# Editing a minibinder against a Cucurbita pathogenesis-related protein

The target is the basic form of pathogenesis-related protein 1-like, from Cucurbita.

Target sequence: MATFIFLLALIKAQNTPGDYLALHNRARAEVSVGPMQWSNTVAVYAQAYEEKRKGDCAMIHSTGPYGENITAGYYPEFFRADAVKLWANEKPLYDHAYNKCVGGKCGHYTQMVWRSSVRLGCARMPCKANSQFVVCNYDPPSNYIGEKPYDSWVV

Starting binder, the first reference: RLIYSSPTRRFRGRKDPNEPPRATLIVTVTEPDDVPEALAHIRTFRRDARPGSAVELRVASDEILRRLLDGLAAQ

Here is the predicted structure of the unmutated complex.
């Protein structure tokens, strides 16, 4: 009896808000930006968008009112934490003083640490054989061209 | 591994949103056997993307990079 309930909970742990949120809030804390909160409304949006990409894994952004990071991974062991780690690992490419990416793109990272984005919702779904599609949405929207993701306090 | 990533970005203060932003596609390829599928995906993106859109390649070896560049040049 109790064993089936615990097993079902373990099977669902791969899509928990905690994994997505913890990696975002770790990145934000590193630059003294306040934490995000999980939003079921934004997560439902993300999950609905996953359904649209289920057949093709196409790198097409949704047209909704949120900031958005998407990753498609063509490997069956690819988990949601892997996608968010890839985004966070862009941090060394971001030059805050000049508000520029140097040596590569860094727009996933700047989205994660965008100070005014305070609600997070993410989803992950298989989208073709051996592929996963991960989407995170950010409310309010983010990554405004010419604006910094966060302020710095220079002494 | 074969990984594609893209972030949104926005233009504040635009009164006419009919002009979509230029897209950037980041493609990560770590296995030589993934090169044909990566080429197909990049070709589809380039066909549909606006002028001035970009593809950034992140590859595990010079051989993977050469095969990707050779494949794109053949088109």
């Amino acid at each position: 009896m109790a064993t089936f309930i615990f097993l079902l909970a373990l099977i669902k742990a791969q899509n928990t808000p905690g994994d997505y949120l913890a990696l975002h809030n770790r990145a934000r804390a590193e630059v003294s930006v306040g934490p995000m909160q999980w939003s079921n409304t934004v997560a439902v949006y993300a999950q609905a968008y996953e359904e649209k990409r289920k057949g093709d894994c196409a790198m097409i952004h949704s047209t909704g009112p949120y900031g958005e990071n998407i990753t498609a991974g063509y490997y069956p062991e690819f988990f949601r934490a892997d996608a968010v780690k890839l985004w966070a690992n862009e941090k060394p490419l971001y030059d805050h003083a000049y508000n520029k990416c140097v040596g590569g793109k860094c727009g996933h990272y700047t989205q994660m640490v965008w100070r005014s984005s305070v609600r997070l919702g993410c989803a992950r779904m298989p989208c073709k054989a051996n592929s996963q599609f991960v989407v995170c949405n950010y409310d309010p929207p983010s990554n405004y061209i010419g604006e910094k993701p966060y302020d710095s306090w220079v002494v | 591994r074969l990984i594609y990533s893209s972030p949104t970005r926005r233009f504040r203060g635009r009164k006419d949103p009919n002009e979509p932003p230029r897209a950037t596609l980041i493609v990560t390829v770590t296995e030589p056997d993934d090169v044909p599928e990566a080429l197909a995906h990049i070709r589809t993106f380039r066909r549909d993307a606006r002028p001035g859109s970009a593809v950034e390649l992140r590859v595990a070896s010079d051989e993977i990079l050469r095969r990707l560049l050779d494949g794109l040049a053949a088109q």

All structures and outcomes here are computed predictions, with nothing measured in a lab.

## Variant 1: Arg12Ile

Problem: Binder loop residue Arg12 lies against target Tyr144 and forms a salt bridge with target Glu147. Imagine a binder that differs from the reference only by Arg12Ile. How would its predicted affinity compare?

Solution: Predicted affinity is lower, so the reference stays. The variant cannot be placed reliably on the target, but isoleucine cannot form a salt bridge, which may explain the loss.

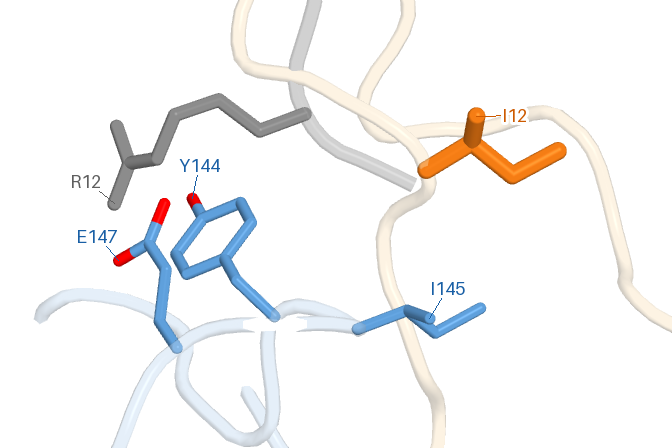
Arg12Ile laid onto the reference's pose, with the old side chain gray, the new one orange, and target Tyr144, Ile145 and Glu147 blue. The close-ups each come from a single predicted structure, whose polar contacts are dashed; some don't hold up in repeat predictions, and the text doesn't count them.

## Variant 2: Leu2Tyr and Thr8Arg

Problem: In the binder's first strand, Leu2 pairs backbones with target Tyr74. Binder Thr8 touches target His61 and hydrogen-bonds to Glu68 and Asn143. Pick the word for predicted binding after Leu2Tyr and Thr8Arg: stronger or weaker?

Solution: Weaker, and neither edit is kept. No dependable pose is predicted. Larger side chains might disturb the strand pairing, but neither edit can be blamed alone.

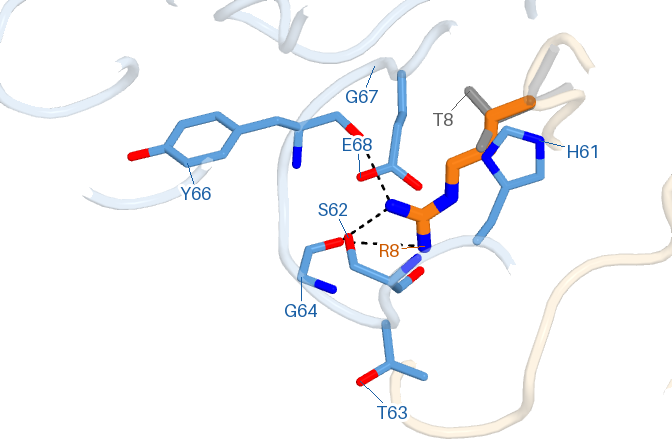
Thr8Arg near target His61, Tyr66 and Glu68.

## Variant 3: Arg1Met

Problem: Arg1, at the binder's N-terminus, rests against target Tyr75. Does Arg1Met improve predicted binding?

Solution: No; predicted binding is neither better nor worse, and the reference stands. Methionine only grazes target Glu77, while binder Glu37 gains a hydrogen bond to target Tyr74. The arginine appears dispensable.

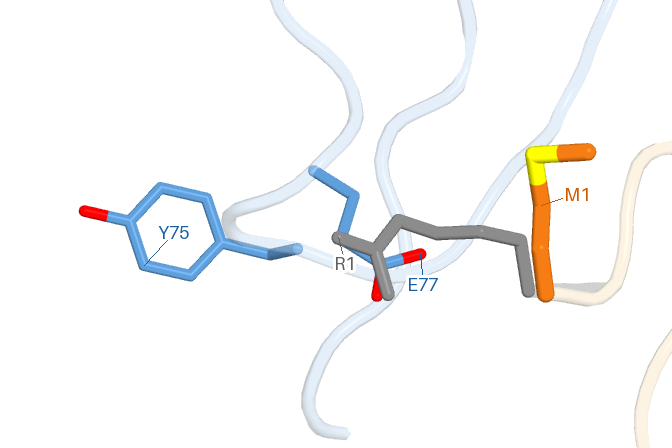
Arg1Met beside target Tyr75 and Glu77.

## Variant 4: Tyr4Val

Problem: Tyr4, in the binder's first strand, contacts target Met59 and Tyr74 and pairs backbones with Ala72. Describe how the Tyr4Val variant is expected to bind compared with the reference.

Solution: It is predicted to bind far more tightly and becomes the reference. Valine keeps the backbone pairing and sits against target Met59 and Ala72. Target Tyr74 now packs with binder Glu37 and His41, and target Thr71 with binder Ser5. A compact side chain that favors strands probably lets the surfaces settle together better than the bulky ring does.

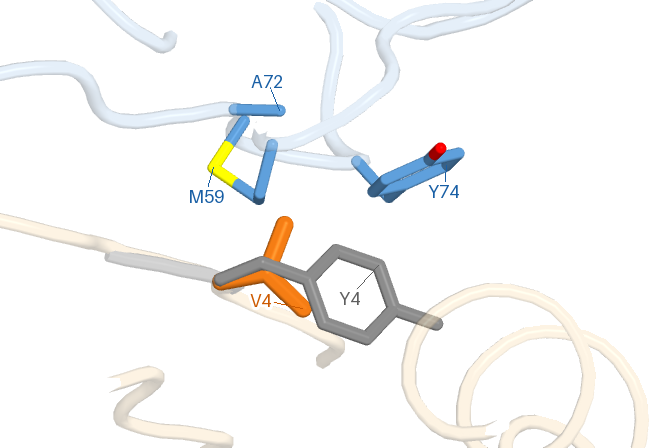
Tyr4Val among target Met59, Ala72 and Tyr74.

## Variant 5: Ala40Arg and Asp48Asn

Problem: In the binder's first helix, Ala40 has no consistent target contact and Asp48 just brushes target Ile60. Imagine making both Ala40Arg and Asp48Asn. How would predicted affinity compare?

Solution: Predicted affinity is higher, and both edits enter the reference. Arg40 hydrogen-bonds to the backbone of target Asp56, though it lies near the like charge of target Lys128. Asn48 settles against target Ile60, and binder Pro21 and Glu37 gain contacts too. Either the new bond or the removal of a charge beside hydrophobic Ile60 could help; this variant cannot separate them.

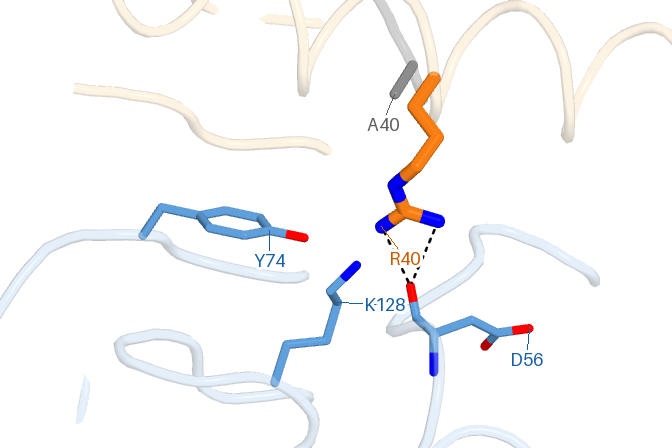
Ala40Arg near target Asp56, Tyr74 and Lys128.

## Variant 6: Arg10Leu

Problem: Binder loop residue Arg10 hydrogen-bonds to the backbone of target Tyr66, touches Pro141 and Tyr144, and pairs backbones with Asn143 and Ile145. Is predicted binding with Arg10Leu stronger or weaker?

Solution: Neither; it is predicted to be about equal, so Arg10 stays. Leucine loses the Tyr66 bond but keeps the rest, suggesting that backbone bonds and packing matter more here than charge.

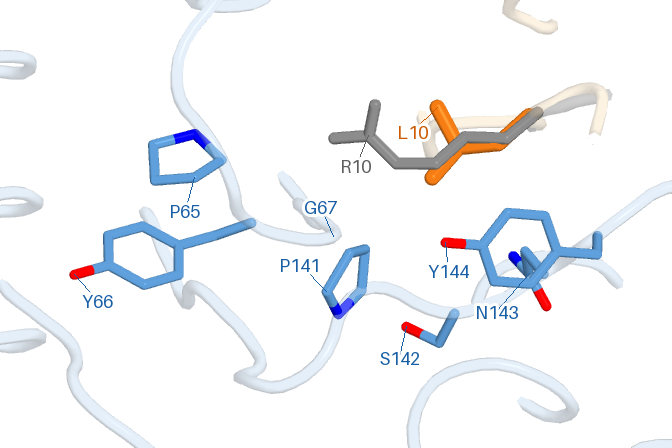
Arg10Leu beside target Tyr66, Pro141 and Tyr144.

## Variant 7: Ser6Asp

Problem: Ser6, in the binder's first strand, nestles against target His61 and Ile70 and hydrogen-bonds to His61. Its backbone also bonds to target His61, Ile70 and His108. Is Ser6Asp an improvement in predicted binding?

Solution: No, it is a large predicted regression and is dropped. Aspartate keeps the backbone bonds but loses the side-chain bond to His61, and binder Pro21 and Thr44 lose touch with target His61 and Ile60, respectively. A charged carboxylate is probably a poor substitute for a small hydroxyl in this close-packed spot.

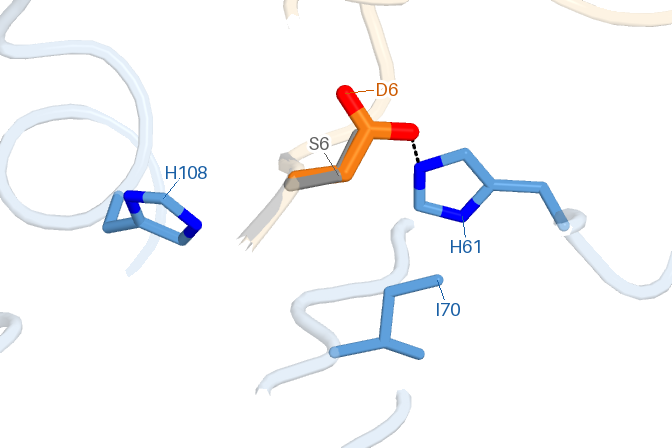
Ser6Asp among target His61, Ile70 and His108.

## Variant 8: Arg40Val

Problem: Binder helix residue Arg40 bonds to the backbone of target Asp56 and sits near target Lys128. Describe the predicted binding of the Arg40Val variant.

Solution: It is predicted to bind much as the reference does, and Arg40 stays. Valine makes no lasting target contact, so arginine's bond may be offset by charge repulsion. This hints that Asp48Asn drives the gain in variant 5, although that edit is not tested alone.

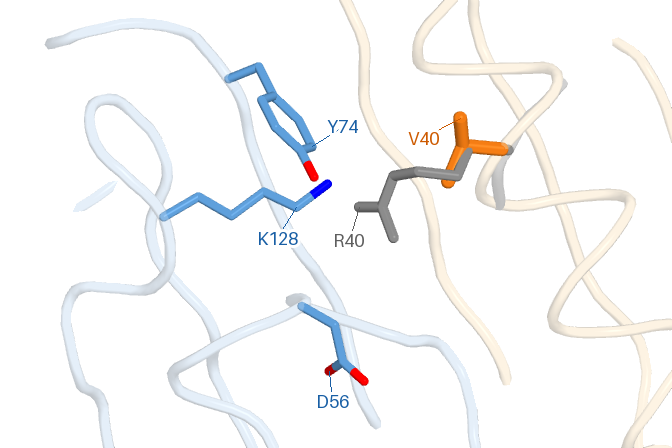
Arg40Val near target Asp56, Tyr74 and Lys128.

## Variant 9: Leu2Ile

Problem: In the current reference, binder strand residue Leu2 both pairs backbones with target Tyr74 and leans against it. Imagine changing only Leu2Ile. How would predicted affinity compare?

Solution: Predicted affinity is far lower, so Leu2 stays. Isoleucine keeps both interactions, so the local contacts do not explain the drop. Farther away, binder Pro7 gains a backbone bond to target His61, while binder Thr44 and Phe45 lose contact with target Ile60 and Met59, respectively. The changed side-chain shape may alter how the helix sits.

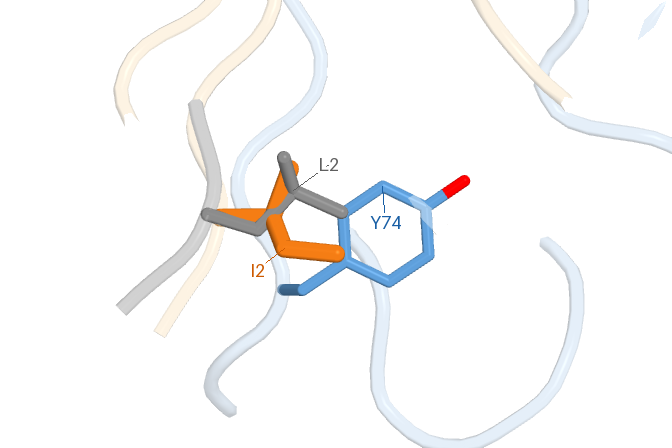
Leu2Ile beside target Tyr74.

## Variant 10: Ser6Ile

Problem: Binder Ser6 offers its hydroxyl to target His61 while pairing backbones with target Ile70. Pick the word for the Ser6Ile variant's predicted binding: stronger or weaker?

Solution: Far weaker in the prediction, and the reference is unchanged. Isoleucine contacts target Met59, Ile60 and His61, but the hydrogen bonds to His61 and Ile70 disappear and the binder shifts. Neighboring binder residues Ser5 and Pro7 lose contacts, and new ones at Pro7 and Thr8 do not compensate. As with aspartate, added bulk and the missing hydroxyl are likely causes.

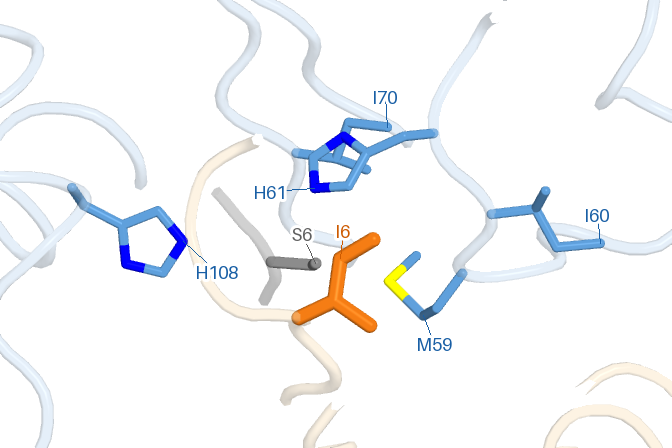
Ser6Ile among target Met59, Ile60, His61, Ile70 and His108.

## Variant 11: Arg10His

Problem: Binder Arg10 reaches the backbone of target Tyr66 and lies along the target loop from Pro141 to Ile145. Does Arg10His improve predicted binding?

Solution: No; predicted binding is essentially unchanged, and the edit is not kept. Like leucine, histidine gives up the Tyr66 bond but still touches target Pro141 and Tyr144 and pairs with Asn143 and Ile145. Those contacts seem sufficient.

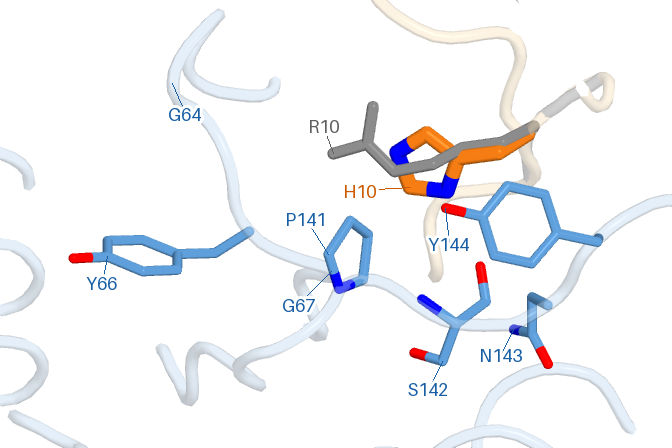
Arg10His near target Tyr66, Pro141, Asn143 and Tyr144.

## Variant 12: Leu2Lys

Problem: Binder Leu2 sets a hydrophobic side chain against target Tyr74, alongside their backbone bond. Describe how the Leu2Lys variant is expected to bind compared with the reference.

Solution: It is predicted to bind far more weakly and is set aside. Its placement is too uncertain to read contacts from. Since both charged lysine and hydrophobic isoleucine fare badly, the position seems to need leucine's particular shape.

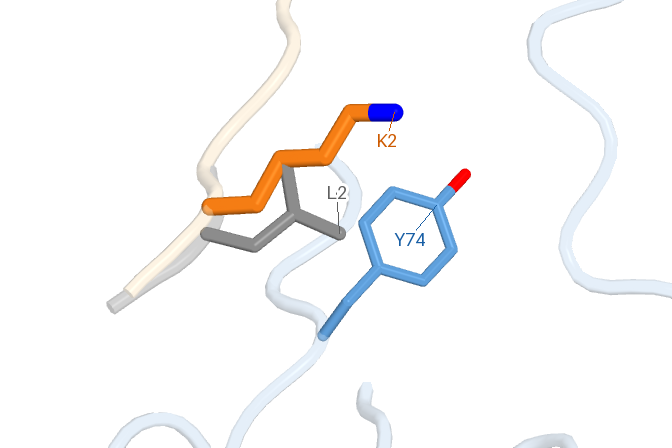
Leu2Lys beside target Tyr74.

## Variant 13: Ile3Ala

Problem: Ile3, in the binder's first strand, fits against target Tyr75 and Leu86. Imagine a version differing only by Ile3Ala. How would its predicted affinity compare?

Solution: Predicted affinity is lower, so Ile3 stays. Alanine only skims target Ala72, Gly73 and Tyr75, and binder Phe45 loses contact with target Met59. A methyl group is probably too short to cover the hydrophobic patch around target Leu86.

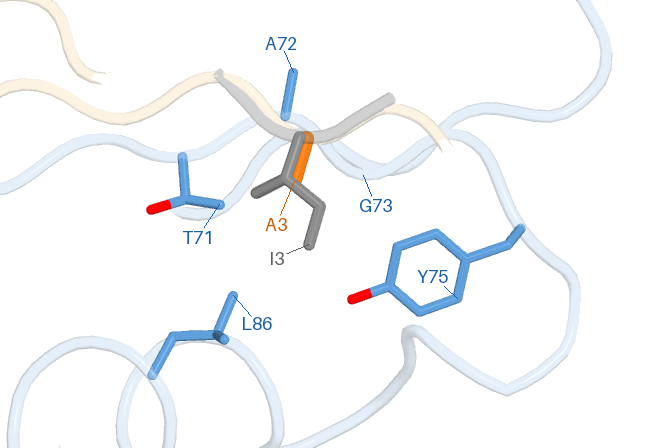
Ile3Ala near target Ala72, Gly73, Tyr75 and Leu86.

## Variant 14: Pro7Ser

Problem: Pro7, in the binder's first strand, rests on target Gly107 and His108. Is predicted binding with Pro7Ser stronger or weaker?

Solution: Stronger in the prediction, and this variant becomes the reference. Serine still touches target His108 and adds a backbone hydrogen bond to it. Binder Ser6 loses its backbone bond to target His61 but gains contact with Met59, and binder Arg9 meets target Asn143. Removing proline's rigid ring plausibly lets the strand follow the target more closely.

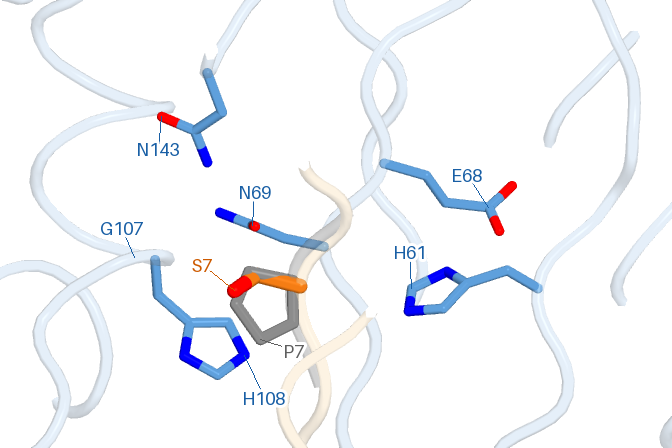
Pro7Ser among target His61, Gly107, His108 and Asn143.

## Variant 15: Arg10His alongside Ser7

Problem: With Ser7 in place, binder Arg10 still bonds to target Tyr66, Asn143 and Ile145 and touches Pro141 and Tyr144. Does Arg10His improve predicted binding in this setting?

Solution: No; it is predicted to be neither better nor worse, and Arg10 stays. Histidine loses the Tyr66 and Pro141 contacts but retains Tyr144 and both backbone pairings. Again, the backbone appears to do most of the work.

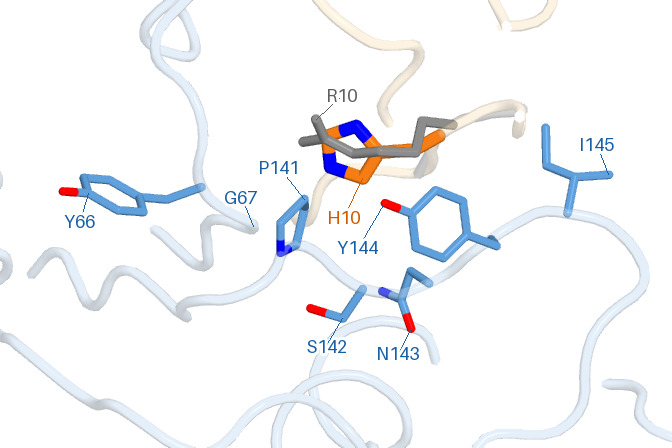
Arg10His beside target Asn143, Tyr144 and Ile145.

## Variant 16: His41Asn

Problem: His41, in the binder's first helix, touches target Cys57 and Tyr74 and hydrogen-bonds to the latter. Describe the predicted binding of the His41Asn variant.

Solution: It is predicted to bind about as the reference does and is not adopted. Asparagine keeps the hydrogen bond without the packing, and binder Glu37 loses its own bond to Tyr74. A smaller polar side chain appears adequate here.

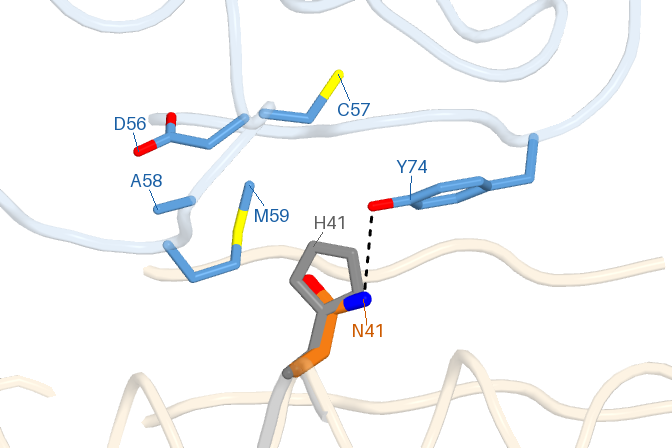
His41Asn near target Cys57, Met59 and Tyr74.

## Variant 17: Ser6Leu and Arg12Val

Problem: Binder Ser6 sits against target Met59, His61 and Ile70, with its hydroxyl bonded to His61. Binder Arg12 touches target Tyr144 and pairs its charge with Glu147. Imagine making both Ser6Leu and Arg12Val. How would predicted affinity compare?

Solution: Predicted affinity is lower, and neither edit is kept. Leucine adds contact with target Ile60 but loses the His61 bond. Valine forms no salt bridge and hardly reaches target Ile145, which also loses contact with binder Arg9 and Phe11. Both edits may contribute, in line with the single edits at these positions, but their shares are unknown.

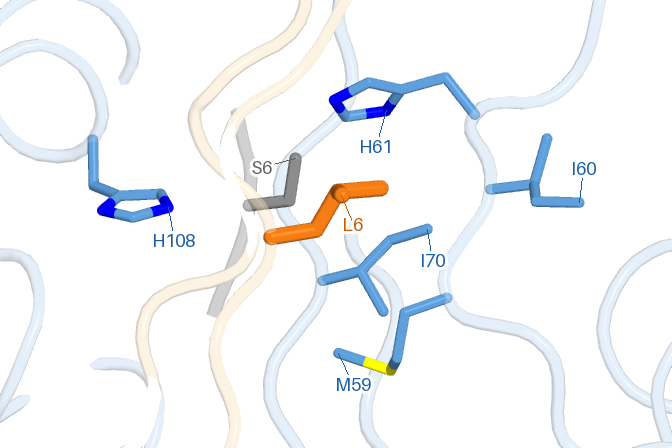
Ser6Leu among target Met59, Ile60, His61 and Ile70.

## The final design

The best design overall is variant 14, which carries Tyr4Val, Pro7Ser, Ala40Arg and Asp48Asn. It is predicted to bind far better than the starting binder, with a confidently modelled interface.

Final sequence: RLIVSSSTRRFRGRKDPNEPPRATLIVTVTEPDDVPEALRHIRTFRRNARPGSAVELRVASDEILRRLLDGLAAQ

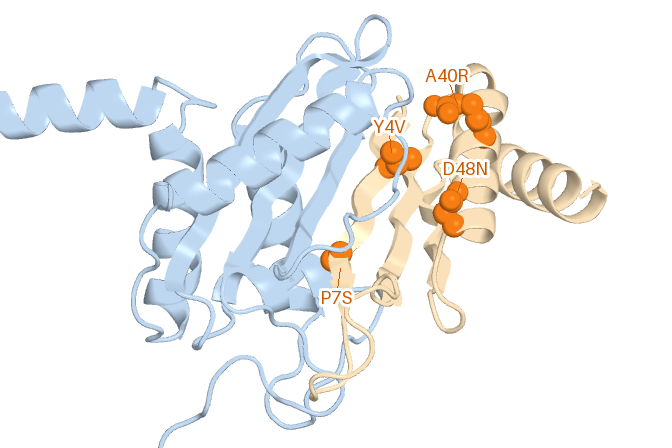
The final complex, with the target pale blue, the binder pale orange, and side chains that differ from the start as orange spheres.

## What this target wants from a binder

The predictions favor a binder strand whose positions 2, 4, 6 and 8 pair backbones with target Tyr74, Ala72, Ile70 and Glu68. Along it, they prefer leucine at 2, a sizeable hydrophobic residue such as isoleucine at 3, compact valine at 4, serine at 6 to bond with target His61, and serine over proline at 7.

Beyond the strand, they favor binder Arg12 opposite target Glu147 and, less certainly, neutral asparagine at binder position 48 against target Ile60. Binder positions 1, 10, 40 and 41 tolerate the replacements tried, with position 10 keeping its backbone bonds throughout.

The changes the predictions disfavor in the binder are replacing Leu2, even with isoleucine, trimming Ile3, placing bulky tyrosine at 4, putting a larger or charged side chain at 6, and trading Arg12 for a hydrophobic residue.